Client: The target is a GIY-YIG domain-containing protein from Maricaulis: MLRWYKPVHLSKLRMTDVPDMPGVYVLLREPDDISSVLKIGPARSLRAMFERELAIPDKGRGLHPKAMMFAETWADAEEAQRLIVAYKRKHGRPPPMNSQY

The starting nanobody is: QVQLQESGGGLVQAGGSLRLSCTTSGFDSTSLAMSWFRQAPGEEREFVGEIILFSDYARYADSVKGRFTISRDNAKNTFYLQMNSLKTEDTAVYYCARYVGPDVDGGDPESYSPWGQGTQVTVSS

Backbone model:
Amino acid sequence: MLRWYKPVHLSKLRMTDVPDMPGVYVLLREPDDISSVLKIGPARSLRAMFERELAIPDKGRGLHPKAMMFAETWADAEEAQRLIVAYKRKHGRPPPMNSQY
Amino acid sequence: QVQLQESGGGLVQAGGSLRLSCTTSGFDSTSLAMSWFRQAPGEEREFVGEIILFSDYARYADSVKGRFTISRDNAKNTFYLQMNSLKTEDTAVYYCARYVGPDVDGGDPESYSPWGQGTQVTVSS
């Protein structure tokens, strides 16, 4: 099973709390609402991805992630794809930030 | 105050099928998954499977993969464990539990809360 952590607010103060490990991540619009999914993706380093998401301006999309939740796995790409497929089956479309590509 | 109650346990012959229910008072927006566990006499509690609530992606222990299926009915606030091709080794008390996940900066935080009271499944040869 994958061990998911509680959502972490996207903030420079929390960056060292995110492990420097491969895994799957989910960007949330609201930290206290796990259904507020904006993106699901793989990461070779969860910490590096957390830092990248802090740095990316959300211009033109109107989507503002406030938190990231994640689970560590060496099978980051495979697990992310399984989650995206299941999400799409449940909701009829991919997460909003995944639909761009 | 989430509450969980399992039902549907009973006696079944090997090769048979049984469906367990886990009825909830409703999960809040911070609940990450619902998980099924089982415990045979004298053994530790064993993970059976889980359903991740943001995607409905289900994962299973190798010992039950292909035989057990987790599903949900949101209108009834109920999760199901469909158990097919039952074996005597599947005899156990089955529990459902809400997974909330640890805090990344916590020490040894509680990952599952609450647990149901359990329902007995007995598979006879």
């Amino acid at each position: 099973m994958l061990r998911w952590y509680k959502p972490v607010h996207l903030s420079k103060l929390r960056m060292t709390d995110v492990p420097d490990m491969p895994g799957v991540y989910v960007l949330l619009r609201e930290p206290d609402d796990i259904s507020s999914v904006l993106k699901i993706g793989p990461a070779r380093s969860l910490r590096a991805m957390f830092e990248r998401e802090l740095a990316i301006p959300d211009k033109g999309r109107g989507l503002h992630p406030k938190a990231m939740m994640f689970a560590e796995t060496w099978a980051d790409a495979e697990e992310a794809q399984r989650l995206i497929v299941a999400y799409k089956r449940k909701h009829g479309r991919p997460p909003p930030m995944n639909s761009q590509y | 105050q989430v509450q969980l109650q399992e039902s549907g346990g009973g006696l079944v012959q090997a090769g048979g099928s049984l469906r367990l229910s886990c009825t909830t008072s409703g999960f809040d927006s911070t609940s990450l998954a619902m998980s099924w566990f089982r415990q045979a006499p004298g053994e530790e509690r064993e993970f059976v499977g889980e359903i991740i609530l943001f995607s409905d992606y289900a994962r299973y222990a190798d010992s039950v993969k292909g035989r057990f299926t987790i599903s949900r009915d949101n209108a009834k606030n109920t999760f199901y464990l469909q158990m097919n091709s039952l074996k005597t080794e599947d005899t156990a008390v089955y529990y459902c539990a809400r997974y909330v996940g640890p805090d990344v900066d916590g020490g040894d935080p509680e990952s599952y809360s609450p647990w149901g009271q359990g329902t007995q499944v007995t598979v006879s040869s």

Where do they meet?

Consultant: With each chain numbered sequentially, the binder's CDR2 sits against the target helix carrying Glu79, Arg82, Leu83 and Lys90, and a neighbouring hydrophobic patch. CDR1 meets the loop around target Ile34, while CDR3 follows the target's N-terminal stretch. All structures and binding effects here are predicted rather than measured, and may be mistaken.

Client: What happens with Ser55 to Gly, Gly101 to Asn and Pro102 to Asn in the binder?

Consultant: The predicted effect is strongly negative. Ser55 originally rests against target Ala86 and Tyr87, and Pro102 against target Tyr5. Losing that packing may matter, but this candidate cannot be placed reliably, so the cause is unclear.

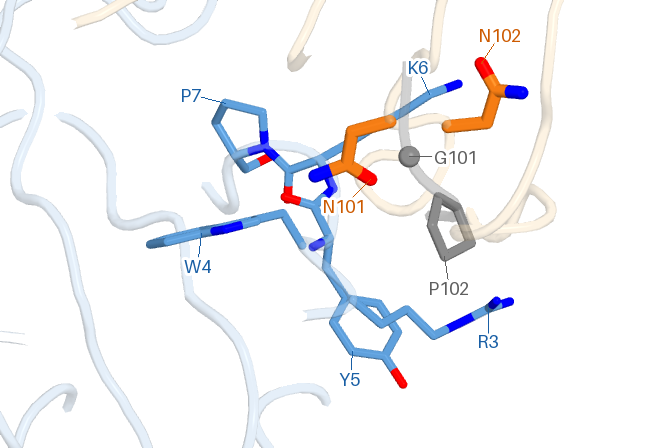
Pro102 to Asn and Gly101 to Asn are overlaid on the earlier pose near target Tyr5 and Lys6, with old side chains gray, new ones orange and target residues blue. Dashes in these pictures mark polar contacts in a single prediction; the discussion ignores those that don't recur across predictions.

Client: And Pro102 to Tyr with Ser111 to Asn?

Consultant: This candidate outperforms the start in silico and becomes the running best. Tyr102 keeps proline's contacts, adding packing against target Arg3 and a backbone hydrogen bond with Trp4. Unlike proline, it has a backbone NH to donate. Asn111 makes no lasting contact, though neither substitution is tested alone.

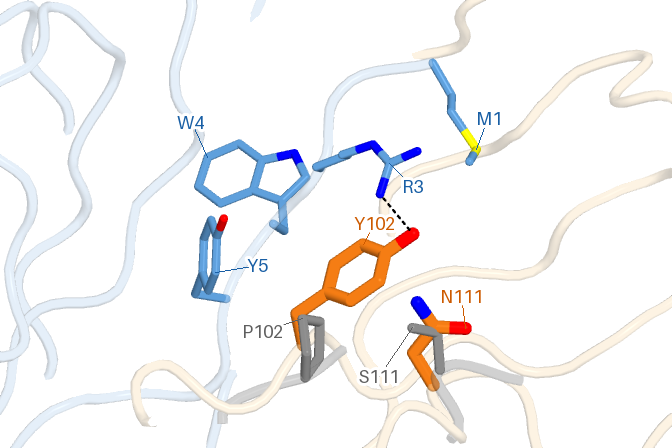
Pro102 to Tyr and Ser111 to Asn appear near target Arg3, Trp4 and Tyr5.

Client: What about Asp56 to Phe, Arg59 to Glu and Asp103 to Ile?

Consultant: They are predicted to diminish binding sharply. Their respective salt bridges to target Lys90, Glu79 and Lys6 disappear. Phe56 and Ile103 still touch the lysines, but packing apparently cannot replace the charge pairing.

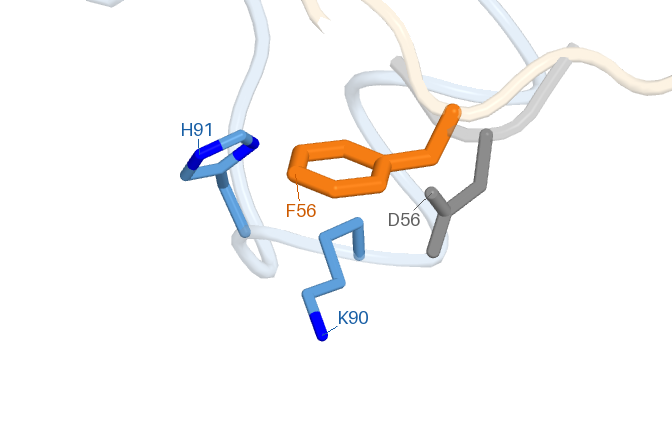
Asp56 to Phe is shown beside target Lys90 and His91.

Client: Phe54 to Pro with Arg59 to Lys?

Consultant: The pair greatly underperforms in silico, with no dependable pose. Phe54 normally nestles among target Val26, Val37, Ile40, Met69 and Leu83. Proline probably leaves that pocket underfilled, while lysine may not reproduce arginine's bridge to target Glu79.

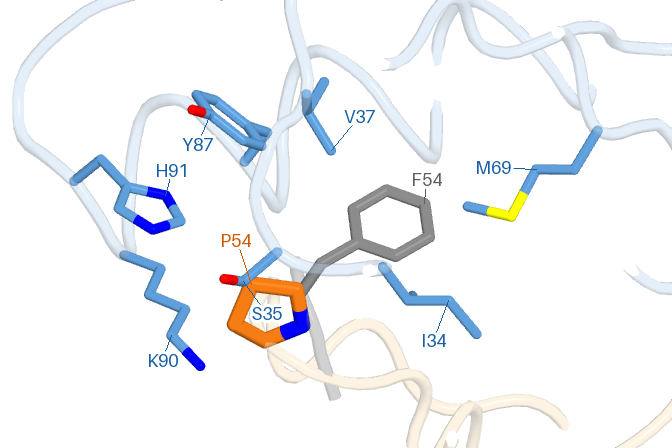
Phe54 to Pro is overlaid on the earlier pose near target Val37 and Met69.

Client: How do Glu50 to His, Arg59 to Val and Val104 to Arg fare?

Consultant: Their predicted effect is negative. His50 meets target Met1, but Val59 gives up target Leu2 and Glu79. Arg104 trades packing against target Val8 and Phe70 for a hydrogen bond to the Asp17 backbone. The losses seem to outweigh the gains.

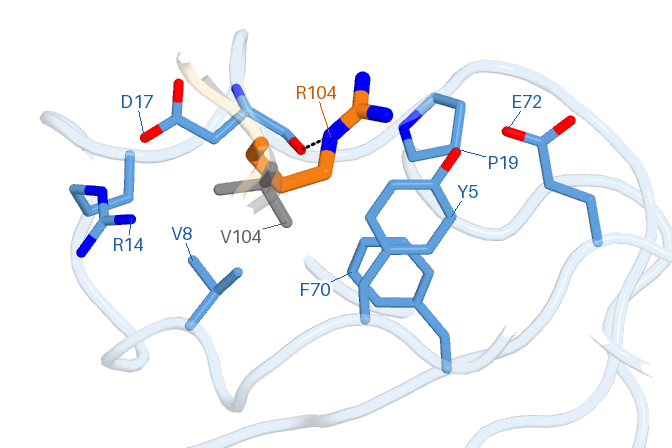
Val104 to Arg appears among target Tyr5, Val8, Asp17 and Phe70.

Client: Leu32 to Ile and Leu53 to Val?

Consultant: Predicted binding is about the same, so neither is kept. Ile32 retains target Trp4 and Ile34 and adds Met69. Position 53 bonds to target Lys90 through its backbone, which may explain why valine serves equally well.

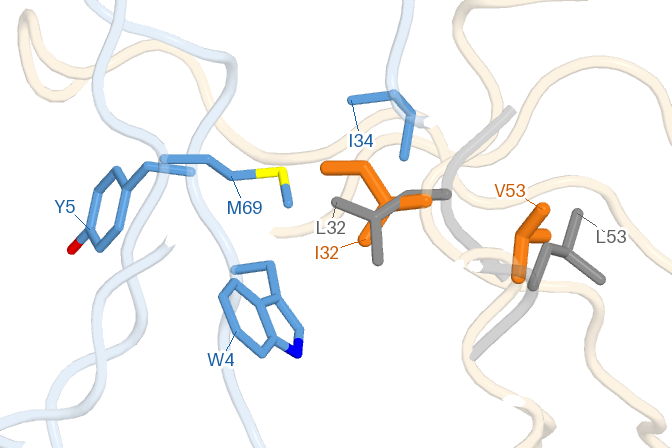
Leu32 to Ile and Leu53 to Val are shown with target Trp4, Ile34 and Met69.

Client: What of Tyr57 to Trp, Asp103 to Glu and Val104 to Leu?

Consultant: This candidate underperforms the running best in silico. Glu103 and Leu104 preserve their predecessors' contacts. Trp57 stays on the helix but lacks tyrosine's hydrogen bond to target Glu79, and binder Ser55 loses target Ala86, suggesting a poorer fit there.

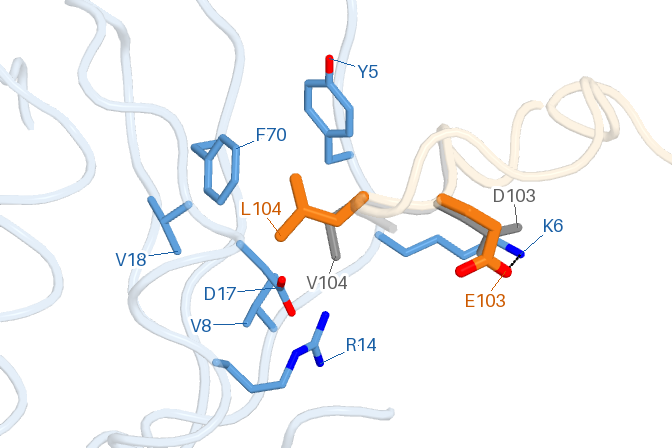
Val104 to Leu and Asp103 to Glu appear near target Lys6, Val8 and Phe70.

Client: Leu32 to Ile, Tyr102 to Leu and Val104 to Pro?

Consultant: The predicted effect is neutral, and the running best stands. Leu102 reproduces tyrosine's packing and backbone bonds, so the ring seems dispensable. Pro104 leaves target Tyr5, Asp17 and Phe70, touching Lys6 and Val8, while Ile32 again reaches target Met69.

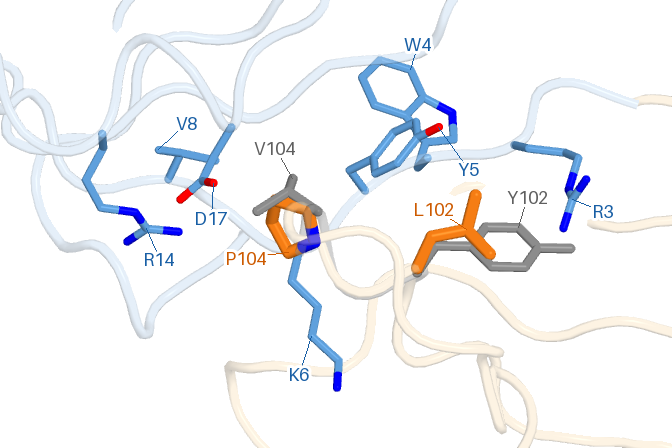
Val104 to Pro and Tyr102 to Leu are drawn with target Arg3, Tyr5, Lys6 and Val8.

Client: And Glu50 to Lys with Tyr112 to Val?

Consultant: Binding is predicted to diminish greatly. Both original residues only graze the target's N-terminal tip, and no trustworthy pose emerges, so the contacts do not explain this result.

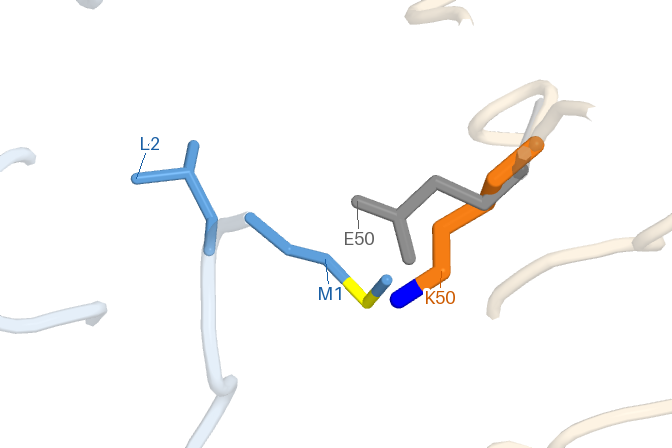
Glu50 to Lys is shown beside target Met1 and Leu2.

Client: Ser31 to Thr, Ser55 to Ala and Tyr102 to Leu?

Consultant: They roughly match the running best in silico and are not carried forward. Thr31 remains peripheral, Ala55 fits against target Ala86 and Tyr87 as serine does, and Leu102 again preserves the backbone bonds. Position 55 apparently needs no hydroxyl.

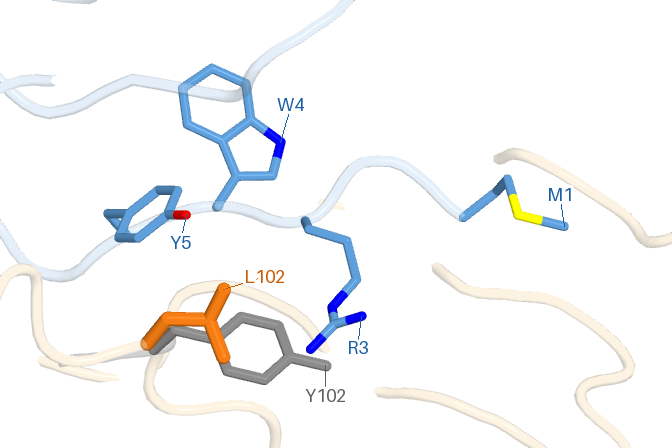
Tyr102 to Leu appears alongside target Arg3, Trp4 and Tyr5.

Client: What comes of Ser31 to Arg and Gly101 to Ser?

Consultant: A large negative effect is predicted. Arg31 still only brushes target Ile34, while Ser101 loses glycine's light contact with target Trp4, Tyr5 and Lys6. The binder shifts, breaking its Leu53 backbone bond to target Lys90. Glycine may permit a loop shape that serine disfavors, although Arg31 could contribute.

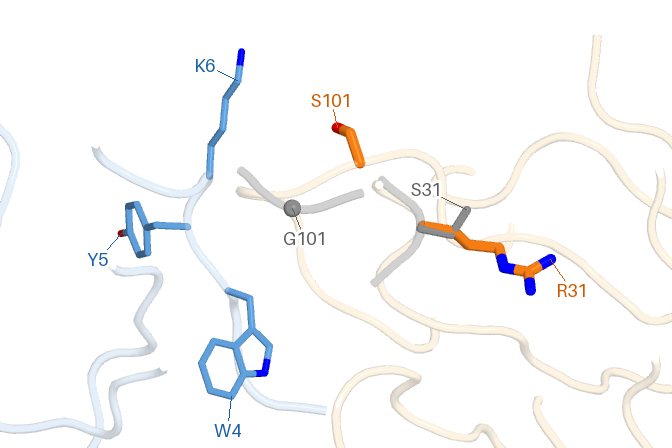
Gly101 to Ser and Ser31 to Arg are shown with target Trp4, Tyr5 and Lys6.

Client: Ser31 to Ala, Glu50 to Phe and Arg59 to Leu?

Consultant: In silico, this candidate underperforms by a wide margin. Phe50 and Leu59 both lean on target Met1, but target Glu79 loses its salt bridge and its hydrogen bond from binder Tyr57. Hydrophobic contact seems a poor exchange for those polar partners.

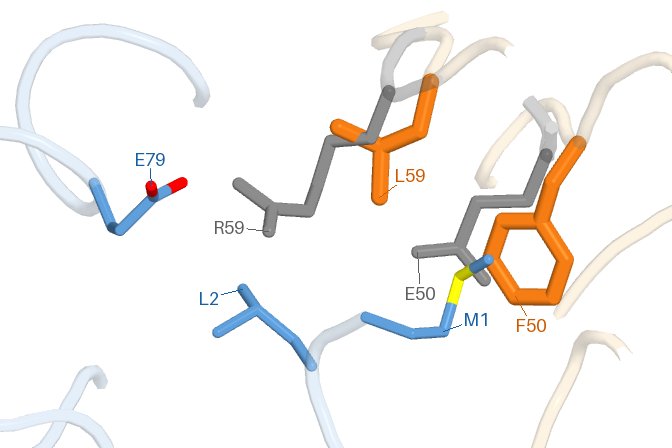
Arg59 to Leu and Glu50 to Phe appear near target Met1, Leu2 and Glu79.

Client: How about Phe54 to Gln with Asp56 to Glu?

Consultant: The predicted effect is severely negative, and the pose is uncertain. Polar glutamine probably suits Phe54's hydrophobic pocket poorly. Glu56 keeps the charge that pairs with target Lys90, but its extra length might also matter.

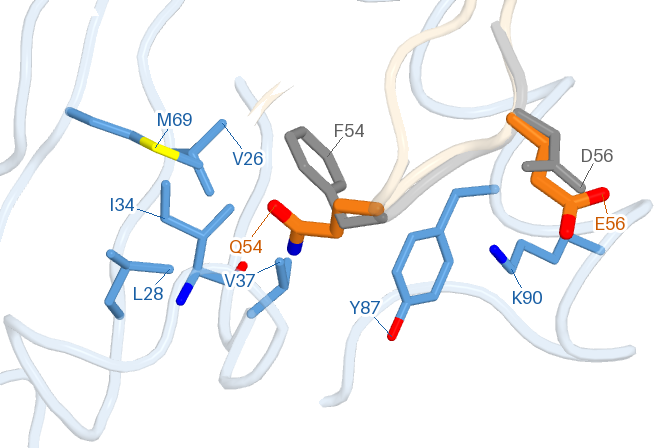
Phe54 to Gln and Asp56 to Glu are overlaid on the earlier pose near target Val37, Met69 and Lys90.

Client: Leu32 to Ile, Tyr57 to Asp and Val104 to Pro?

Consultant: Together they are predicted to boost binding, giving a new running best. Asp57 gives up tyrosine's hydrogen bond to target Glu79 and forms a salt bridge with target Arg82. Ile32 adds target Met69, while Pro104 retains only target Tyr5. Because Ile32 and Pro104 also occur in an earlier neutral candidate, the new charge pair is the likeliest cause, though it is not isolated.

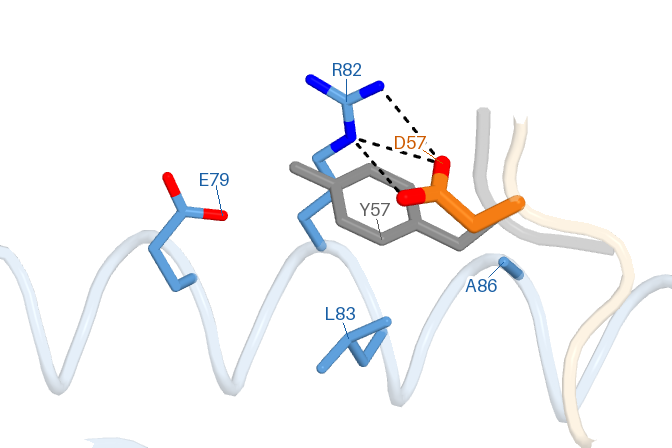
Tyr57 to Asp is drawn with target Glu79, Arg82, Leu83 and Ala86.

Client: Ile32 to Phe, Phe54 to Tyr and Pro104 to Asn?

Consultant: This candidate heavily underperforms in silico and has no convincing pose. Ile32 and Phe54 share target Trp4, Ile34 and Met69, so added bulk and a buried hydroxyl could disrupt that cluster. The cost of replacing Pro104 beside target Tyr5 cannot be separated out.

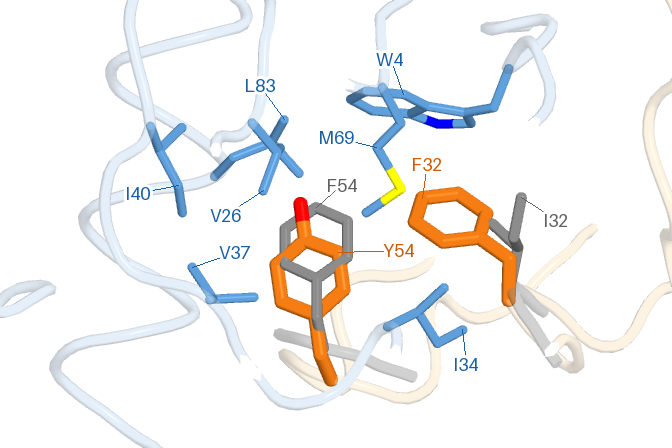
Phe54 to Tyr and Ile32 to Phe appear among target Trp4, Ile34, Val37 and Met69.

Client: And Tyr102 to Pro with Pro104 to Ala?

Consultant: Predicted binding hardly changes, so the running best stays. Pro102 loses target Arg3 and the backbone bond to Trp4. Meanwhile, Ala104 swaps target Tyr5 for Asp17 and Phe70, and binder Asp103 pairs with target Arg14. These changes may offset each other, so Tyr102 does not appear essential.

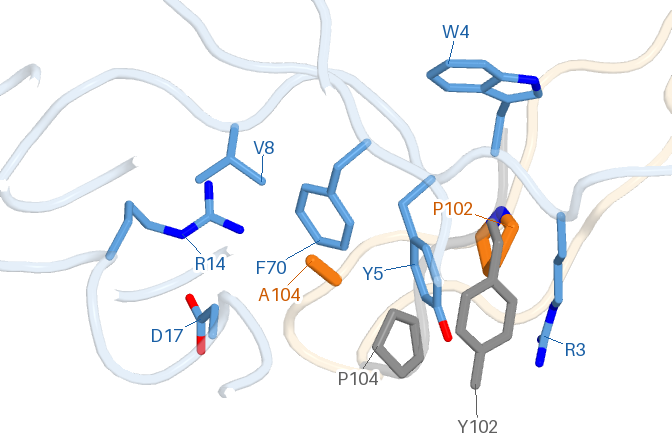
Tyr102 to Pro and Pro104 to Ala are shown with target Trp4, Tyr5, Asp17 and Phe70.

Client: Ser55 to Gly with Gly101 to Arg?

Consultant: They are predicted to diminish binding steeply, leaving no reliable pose. Gly55 removes the side chain facing target Ala86 and Tyr87, while Arg101 adds bulk where glycine skims the target's N-terminal stretch. Either could be responsible.

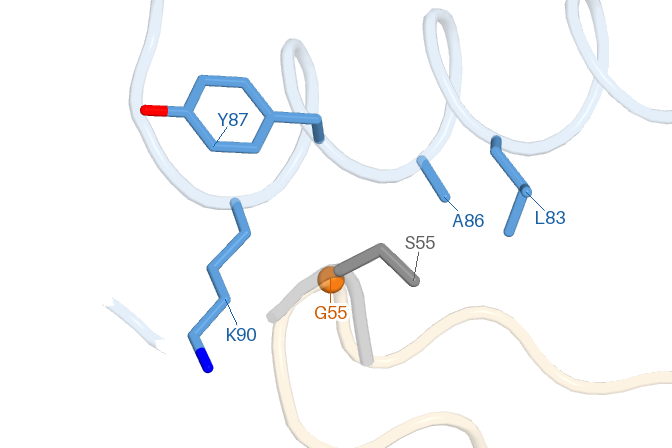
Ser55 to Gly appears beside target Ala86 and Tyr87.

Client: Which design is best overall?

Consultant: The one combining Leu32 to Ile, Tyr57 to Asp, Pro102 to Tyr, Val104 to Pro and Ser111 to Asn. It far outperforms the start in silico, with a confidently predicted interface: QVQLQESGGGLVQAGGSLRLSCTTSGFDSTSIAMSWFRQAPGEEREFVGEIILFSDDARYADSVKGRFTISRDNAKNTFYLQMNSLKTEDTAVYYCARYVGYDPDGGDPENYSPWGQGTQVTVSS

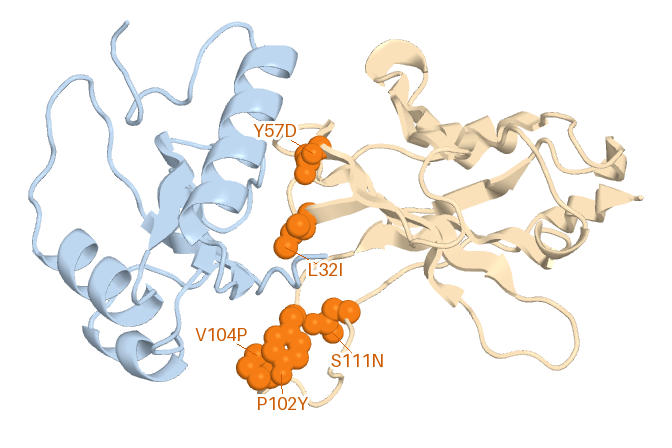
The final complex shows the target in pale blue and the binder in pale orange, with side chains that differ from the start as orange spheres.

Client: What does this target want from a binder?

Consultant: The predictions favor Phe54 in the hydrophobic pocket, supported by Ile or Leu at binder position 32. Along the helix, they favor complementary charges: binder Asp56, Asp57 and Arg59 opposite target Lys90, Arg82 and Glu79, respectively, with a small Ser or Ala at 55. CDR3 pairs with the target's backbone and allows more variety, including Tyr or Leu at 102 and compact Val, Pro or Ala at 104.

They disfavor replacing Phe54, Asp56 or Arg59, and also Glu50 or Gly101 despite their modest contacts. Every candidate altering one of these underperforms in silico, although each carries other substitutions too, so the individual warnings remain inferences.